User: A loop tyrosine, touched by both chains of an antibody Fv, stands out in this site on a cyanobacterial DUF2185 domain-containing protein.

The target is: MVEAHAEDNAVQQVEVKPETRNHKGSFIVEATYQLVDIDRNGWALICLDEYTCHYVDPDDLNLG

The starting Fv is: VH: EVQLVQSGAEVKKPGASVKVSCKASGYTSKYVLIHWVRQAPGQGLEWIGGINLYSGKTIYRRKFQGRVTMTADTSTSTVYMELSSLRSEDTAVYYCARSSMTDPQFDYWGQGTLVTVSS VL: DVQVTQSPSSLSASVGDRVTITCRSSESLLDSDGTNQLSWYLHKPGKAPQLLIYEASNRASGVPDRFSGSGSGTDFTLTISSLQPEDFATYYCQQSLNYLHTFGQGTKVEIK

Here is the predicted structure of the unmutated complex.
């Protein structure tokens, strides 16, 4: 069993807007993600866990 | 240019351990994983496990759980794989390979390290 | 563990032939985002493996368009539309669900 990043609750959590696509054009699940980084090109790296990460346009995020 | 450069060939006795290194050079994102894959003579590719360089967490194939340890030194961009309690069936070429937190395919591979286990 | 099985184990073909290799998975490889977590690699003796196809059908950078991948769920196919002399190699499929990885046993392609 692989342990997730359960102890990273201090990392900012964000929600994605409906019909959000990642940088590869794939729709992603509407959920609460951890915001890991916003890179120098302006893409936000968001993760549900160690296995499910996406680069998205920060404008598609709801920063609660 | 991304390159993965592995340590040199090893010859070991049964029961010993081996530690192989894999150093990334060129551009490297910190949101990557390094995996280890082996190929024994006449056999196919076999994934051993991987380490997430962002989180430090490891995932090992069940077959190797208890015999393999993967570690990273992020300051030198180097990953290590140690395989213990060696036996002749562990003779293989060992490759490191890279994936990312967003893309699990292995896009860059090291040159391979031959590990020979013989009496 | 998810298992993947390739067919055939080996084949012989002439330059210019269309070659088809199949990969069957014990479980669906369709991830929650609608992508199939299956990749194809080329491996020549004395060289590192080379990524050809990812997500079932996307060609990796620099891979000639004679290589194509198709399929979804449990059944996948690598096609080489016109075999070239440099395509002599062993081909592997790989499943990657939940960042666990399994390679098929390989398909050796020999050129007559």
């Amino acid at each position: 069993m692989v342990e997730a990043h359960a102890e990273d609750n201090a990392v900012q959590q964000v929600e994605v807007k409906p019909e959000t696509r990642n940088h590869k054009g794939s729709f992603i699940v509407e959920a609460t993600y951890q915001l890991v980084d916003i890179d120098r090109n302006g893409w936000a790296l968001i993760c549900l866990d160690e296995y499910t990460c996406h680069y998205v346009d920060p404008d598609d995020l709801n920063l609660g | 240019e991304v390159q993965l450069v592995q340590s040199g060939a090893e010859v070991k006795k049964p029961g010993a351990s081996v530690k192989v290194s894999c150093k990334a050079s060129g551009y490297t994102s910190k949101y990557v994983l390094i995996h280890w894959v082996r190929q024994a003579p006449g056999q196919g590719l076999e994934w051993i496990g991987g380490i997430n360089l962002y989180s430090g967490k490891t995932i090992y194939r069940r077959k190797f759980q208890g015999r393999v340890t993967m570690t990273a030194d992020t300051s030198t961009s180097t990953v290590y794989m140690e395989l213990s309690s060696l036996r002749s069936e562990d003779t293989a070429v060992y490759y490191c390979a890279r994936s990312s937190m967003t893309d699990p395919q292995f896009d860059y591979w090291g040159q391979g390290t031959l590990v020979t286990v013989s009496s | 563990d998810v298992q993947v099985t390739q067919s055939p184990s080996s084949l012989s073909a002439s330059v210019g032939d269309r070659v088809t290799i199949t990969c069957r998975s014990s479980e669906s490889l369709l991830d929650s985002d609608g992508t199939n977590q299956l990749s194809w690699y080329l491996h020549k003796p004395g060289k590192a493996p080379q990524l050809l196809i990812y997500e079932a059908s996307n060609r990796a950078s620099g891979v000639p368009d004679r290589f194509s991948g198709s399929g979804s769920g449990t059944d996948f196919t690598l096609t080489i539309s016109s075999l070239q002399p440099e395509d002599f190699a062993t081909y592997y499929c790989q499943q990657s669900l939940n960042y666990l990885h399994t390679f098929g046993q390989g398909t050796k392609v020999e050129i007559k």

Model: That is target Tyr51. Binder residues carry HC or LC for heavy or light chain, unlabelled residues are the target's, and numbering is sequential along each chain. Every structure and binding outcome here is computed, not measured. Each step is compared with the reference, the best design so far.

User: After HC L33I/LC D33F, how well does the Fv bind?

Model: Better, in the prediction, so this becomes the reference. LC Asp33 only grazes Phe27 and His54, whereas phenylalanine packs against Ile28, Val29, Leu48, Thr52 and His54, a largely nonpolar patch that plausibly prefers a ring to a charge. HC Ile33 reaches Tyr51, which leucine does not, and HC Asn52 and HC Ser55 settle against Glu50. Either mutation could contribute.

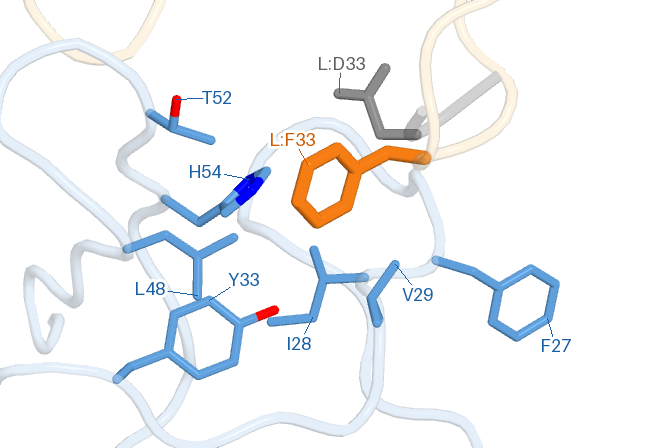
LC D33F near Ile28, Val29 and His54, with the old side chain gray, the new orange and target residues blue. Each close-up shows one of several predicted models, with close polar atoms joined by dashes; the text follows the consensus of the predictions, so the two can differ.

User: With HC Y31E/LC F33Y, does it hold on any differently?

Model: Its predicted hold is far weaker, with no reliable pose. HC Tyr31 lies against Val36 and Leu45 and hydrogen-bonds to Asp37, which glutamate might repel. The hydroxyl added at LC position 33 may also fit poorly.

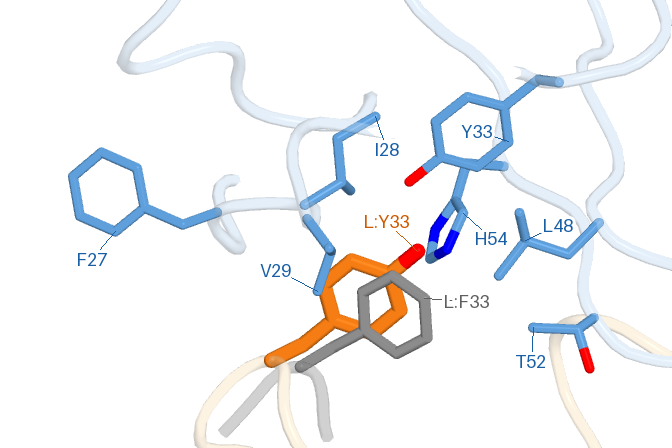
LC F33Y laid onto the earlier pose, near Ile28, Val29 and His54.

User: Plainly, does HC I59V/HC D103Y help or harm?

Model: It harms predicted binding greatly, leaving the placement uncertain. Tyrosine cannot keep HC Asp103's salt bridge to Lys24, and valine shortens a side chain resting on Tyr51.

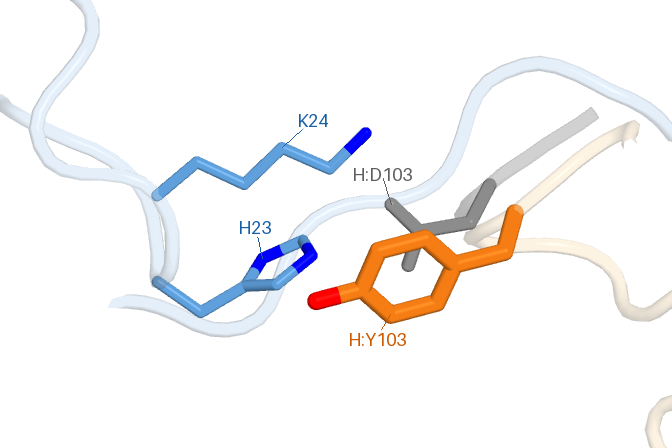
HC D103Y beside His23 and Lys24.

User: Is HC I59F/LC Y99P expected to increase affinity?

Model: No, a decrease is expected. Both positions still touch Tyr51, and HC Phe59 adds Glu50, but proline gives up LC Tyr99's hydrogen bond to Asp49. HC Asn52 and HC Ser55 also lose their packing, perhaps displaced by the new ring.

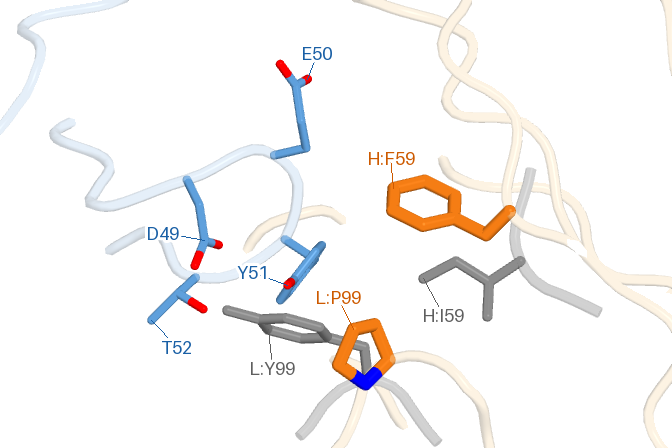
HC I59F/LC Y99P around Asp49, Glu50 and Tyr51.

User: Does HC Y54E/HC M101F tighten or loosen the modelled complex?

Model: It loosens it sharply, and no dependable pose emerges. Glutamate replaces a ring lying on nonpolar Val36. HC Met101 packs against Glu50 and Cys53 and shares a backbone hydrogen bond with the latter, a fit that rigid phenylalanine may upset.

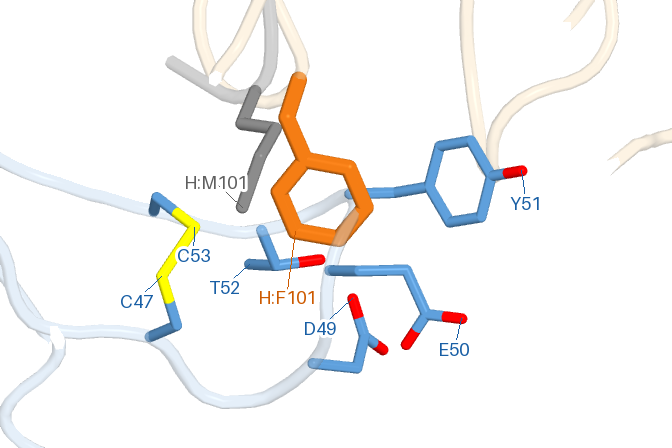
HC M101F laid onto the earlier pose, near Glu50 and Cys53.

User: Does HC I33R/HC M101K disrupt association?

Model: Yes, severely in the model, which finds no convincing arrangement. Nonpolar side chains against Tyr51 and Cys53 become positively charged and are probably costly to bury, even with Glu50 nearby.

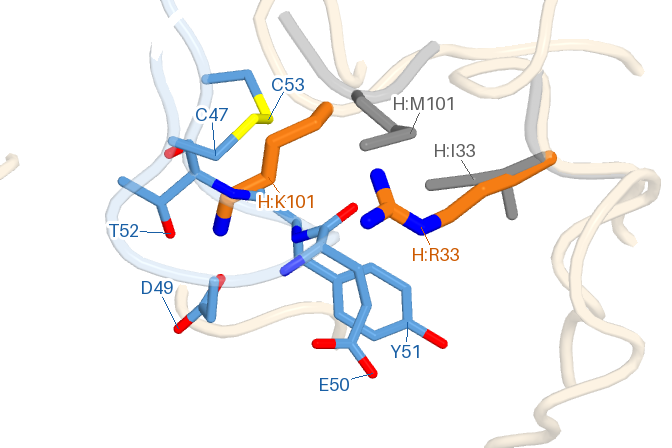
HC I33R/HC M101K laid onto the earlier pose, near Tyr51 and Cys53.

User: How well does it bind after HC S55N/HC T102I?

Model: Far less well, by prediction. HC Ser55 touches Glu50, and HC Thr102 lies along Cys53, His54 and Tyr55. Both replacements are larger, but without a trustworthy pose, crowding is only a guess.

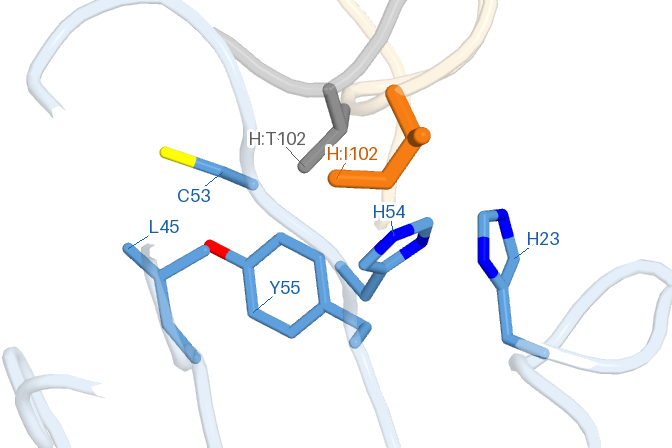
HC T102I beside Cys53, His54 and Tyr55.

User: Does HC N52S/LC F33D change its hold?

Model: Yes, the predicted hold weakens. Back as aspartate, LC position 33 merely skims the patch that phenylalanine covers. Serine at HC position 52 hydrogen-bonds to Glu50 but leaves Tyr51, and HC Lys57 loses its salt bridge to Glu50.

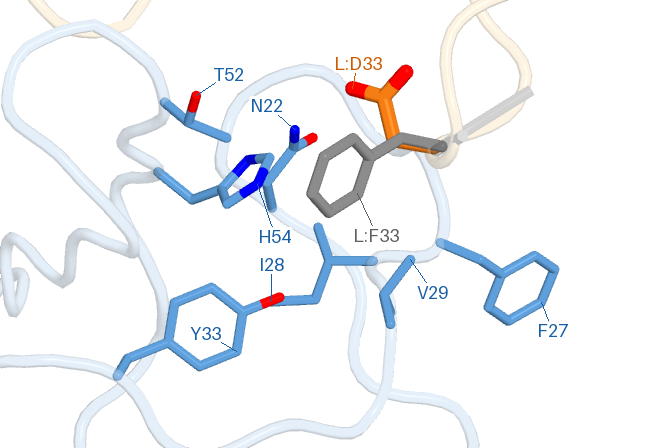
LC F33D near Phe27, Ile28 and His54.

User: Does HC D103T/LC E55N help or harm?

Model: It harms predicted binding badly, with no settled pose. Both original carboxylates form salt bridges with Lys24, so neutral replacements probably leave that charge without a partner.

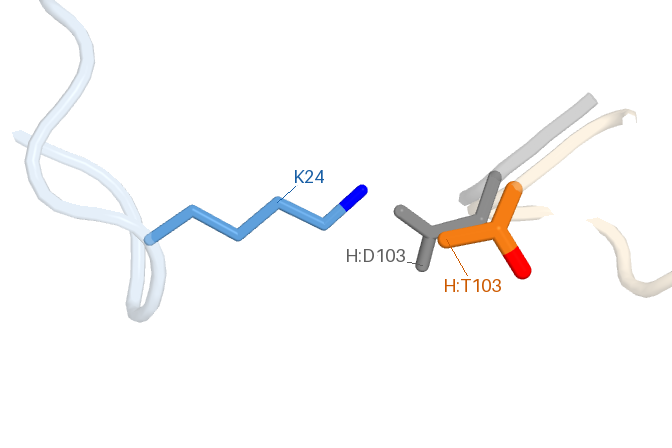
HC D103T beside Lys24.

User: Should HC Y31L/HC S55G raise affinity?

Model: No, a large drop is expected, and the placement is unresolved. Leucine is nonpolar but cannot reproduce HC Tyr31's hydrogen bond to Asp37. Glycine removes the side chain touching Glu50 and may make its loop floppier.

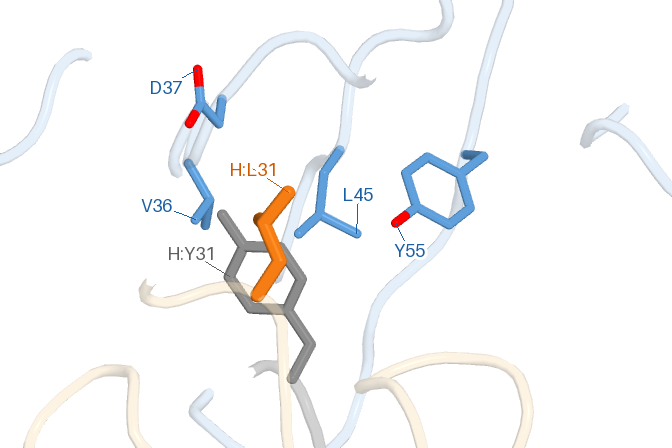
HC Y31L near Val36, Asp37 and Leu45.

User: In the model, does LC T35R/LC E55W tighten or loosen the complex?

Model: It loosens the modelled complex. Arginine gains a hydrogen bond to Ser26 where threonine has no lasting contact, but tryptophan only leans on Lys24. The lost salt bridge may outweigh that gain.

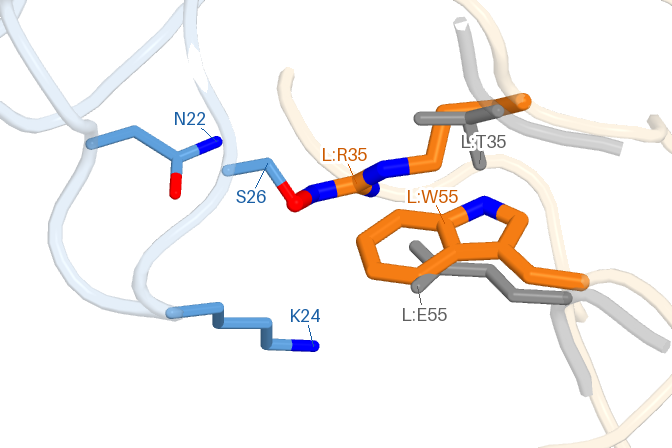
LC T35R/LC E55W near Lys24 and Ser26.

User: Is association disrupted by HC T102I/LC F33V?

Model: Yes, predicted association weakens. Valine reaches only Ser26 and Ile28, leaving much of the phenylalanine's patch bare. Isoleucine keeps threonine's contacts and adds Leu45, so it can fit, but HC Met101's backbone bond to Cys53 disappears.

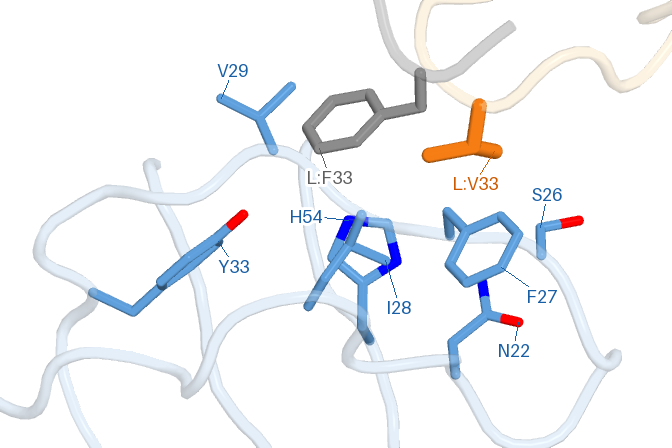
LC F33V near Ser26, Ile28 and Val29.

User: After LC S32E/LC Y99S, how well does it bind?

Model: Better, by prediction, making this the reference. LC Glu32 brushes Val29 and Leu48, where serine makes no stable contact. LC Ser99 stays against Tyr51 but drops the hydrogen bond to Asp49, which therefore seems dispensable. These contacts do not explain the gain.

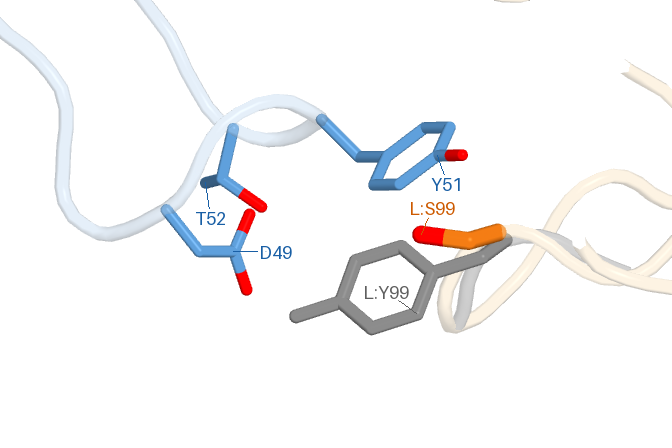
LC Y99S beside Asp49 and Tyr51.

User: Does it hold on differently with HC N52Q/HC I59F?

Model: Yes, far more weakly in the model, without a credible pose. HC Asn52 hydrogen-bonds to Glu50's backbone, and longer glutamine may overshoot. Phenylalanine may also suit Tyr51 less than isoleucine does.

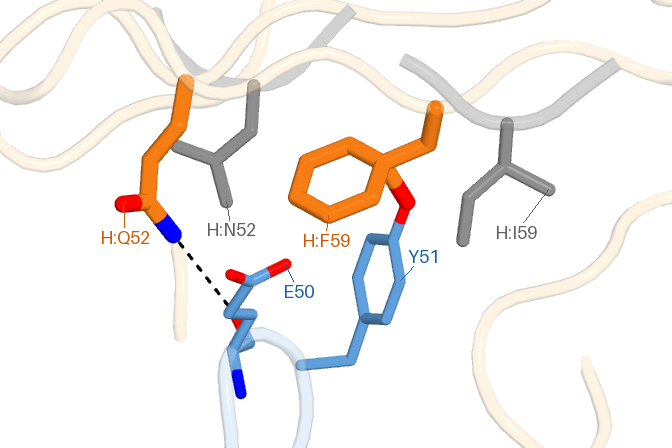
HC N52Q/HC I59F beside Glu50 and Tyr51.

User: And HC N52S/HC I59F, help or harm?

Model: It harms predicted binding. Serine hydrogen-bonds to Glu50 but lacks asparagine's packing, HC position 59 loses Tyr51, and HC Lys57's salt bridge breaks. This target loop seems sensitive to side-chain shape.

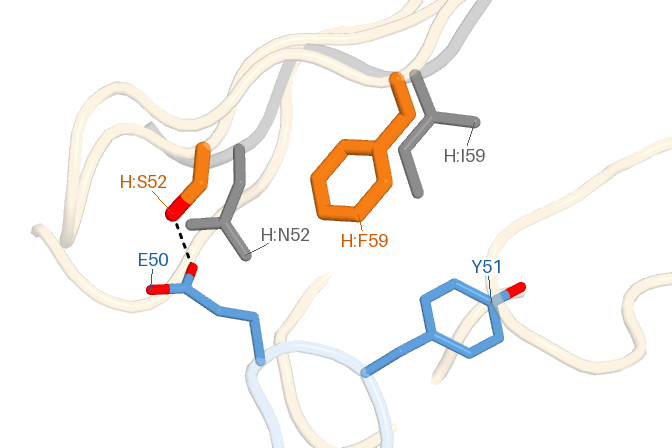
HC N52S/HC I59F beside Glu50 and Tyr51.

User: Is higher affinity expected from HC N52K/LC E55Q?

Model: No, much lower affinity is expected, and the pose changes. Lysine pairs with Asp57 and Asp59 instead of holding Glu50's backbone, while glutamine loses Lys24. New salt bridges need not compensate for an abandoned fit.

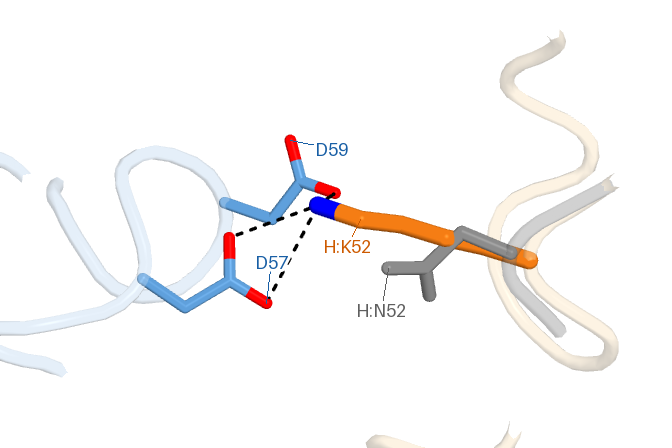
HC N52K near Asp57 and Asp59, with the old binder laid onto the new pose.

User: Does HC S100E/LC E32I tighten or loosen the computed complex?

Model: It tightens the computed complex and becomes the reference. HC position 100 has no steady contact before or after. LC Ile32 grazes Val29 and Leu48 as glutamate does, and LC Phe33 loses Leu48. Isoleucine may suit those nonpolar neighbours better, but the contacts give no clear explanation.

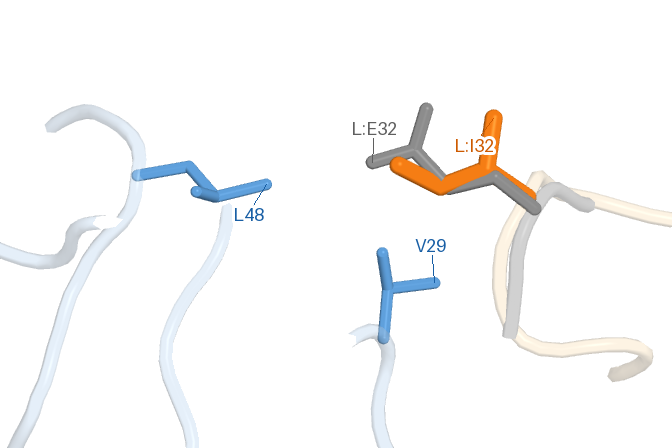
LC E32I beside Val29 and Leu48.

User: Does HC I33Y/HC N52S disrupt association?

Model: Yes, strongly in the prediction. Tyrosine keeps isoleucine's contact with Tyr51 and bonds to Glu50's backbone, but HC position 52 disengages, HC Ser55 leaves Glu50, and HC Met101 loses its backbone bond. The larger ring may push its neighbours away.

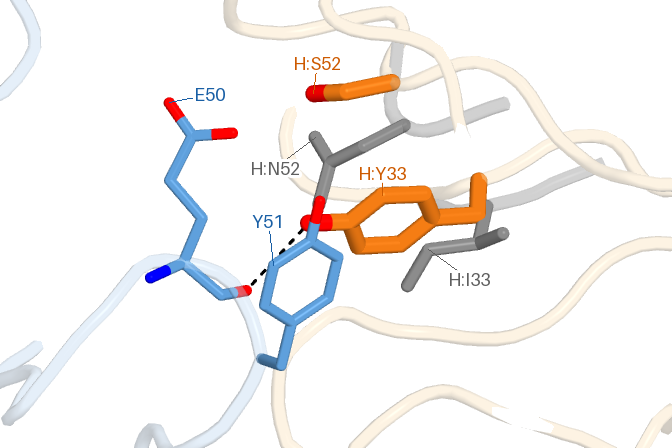
HC I33Y/HC N52S beside Glu50 and Tyr51.

User: Which design comes out best?

Model: The one carrying HC L33I/HC S100E/LC S32I/LC D33F/LC Y99S. Its predicted binding is far better than the starting design's, with moderate confidence in the interface.

Its sequence is: VH: EVQLVQSGAEVKKPGASVKVSCKASGYTSKYVIIHWVRQAPGQGLEWIGGINLYSGKTIYRRKFQGRVTMTADTSTSTVYMELSSLRSEDTAVYYCARSEMTDPQFDYWGQGTLVTVSS VL: DVQVTQSPSSLSASVGDRVTITCRSSESLLDIFGTNQLSWYLHKPGKAPQLLIYEASNRASGVPDRFSGSGSGTDFTLTISSLQPEDFATYYCQQSLNSLHTFGQGTKVEIK

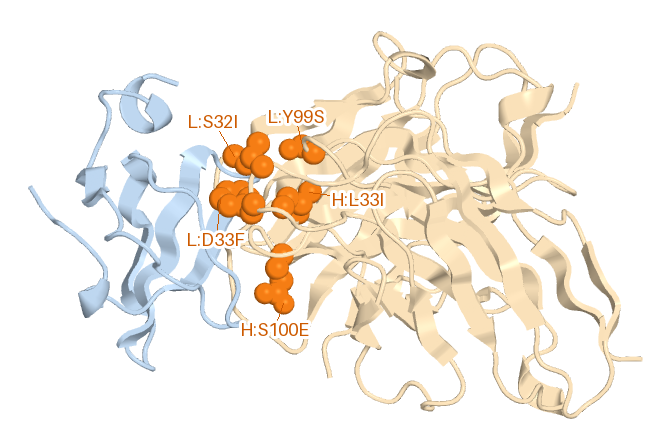
The final complex, with the target pale blue, the binder pale orange and side chains changed from the start as orange spheres.

User: What does this target want from a binder?

Model: The mutations come in pairs, so single-position preferences are inferences. The predictions favor LC Phe33 on the Ile28 and Val29 patch, HC Tyr31 and HC Tyr54 around Val36, and acidic HC Asp103 and LC Glu55 at Lys24. Along the Cys53 strand, they favor flexible, nonpolar HC Met101 and compact HC Thr102. At Glu50 they favor polar HC Asn52 and HC Ser55 with positive HC Lys57, and at Tyr51, aliphatic HC Ile33 and HC Ile59, with small LC Ser99 sufficient.

They disfavor removing Lys24's acidic partners, putting charges in place of well-packed nonpolar side chains, resizing HC Asn52, and adding heavy-chain rings beside Tyr51.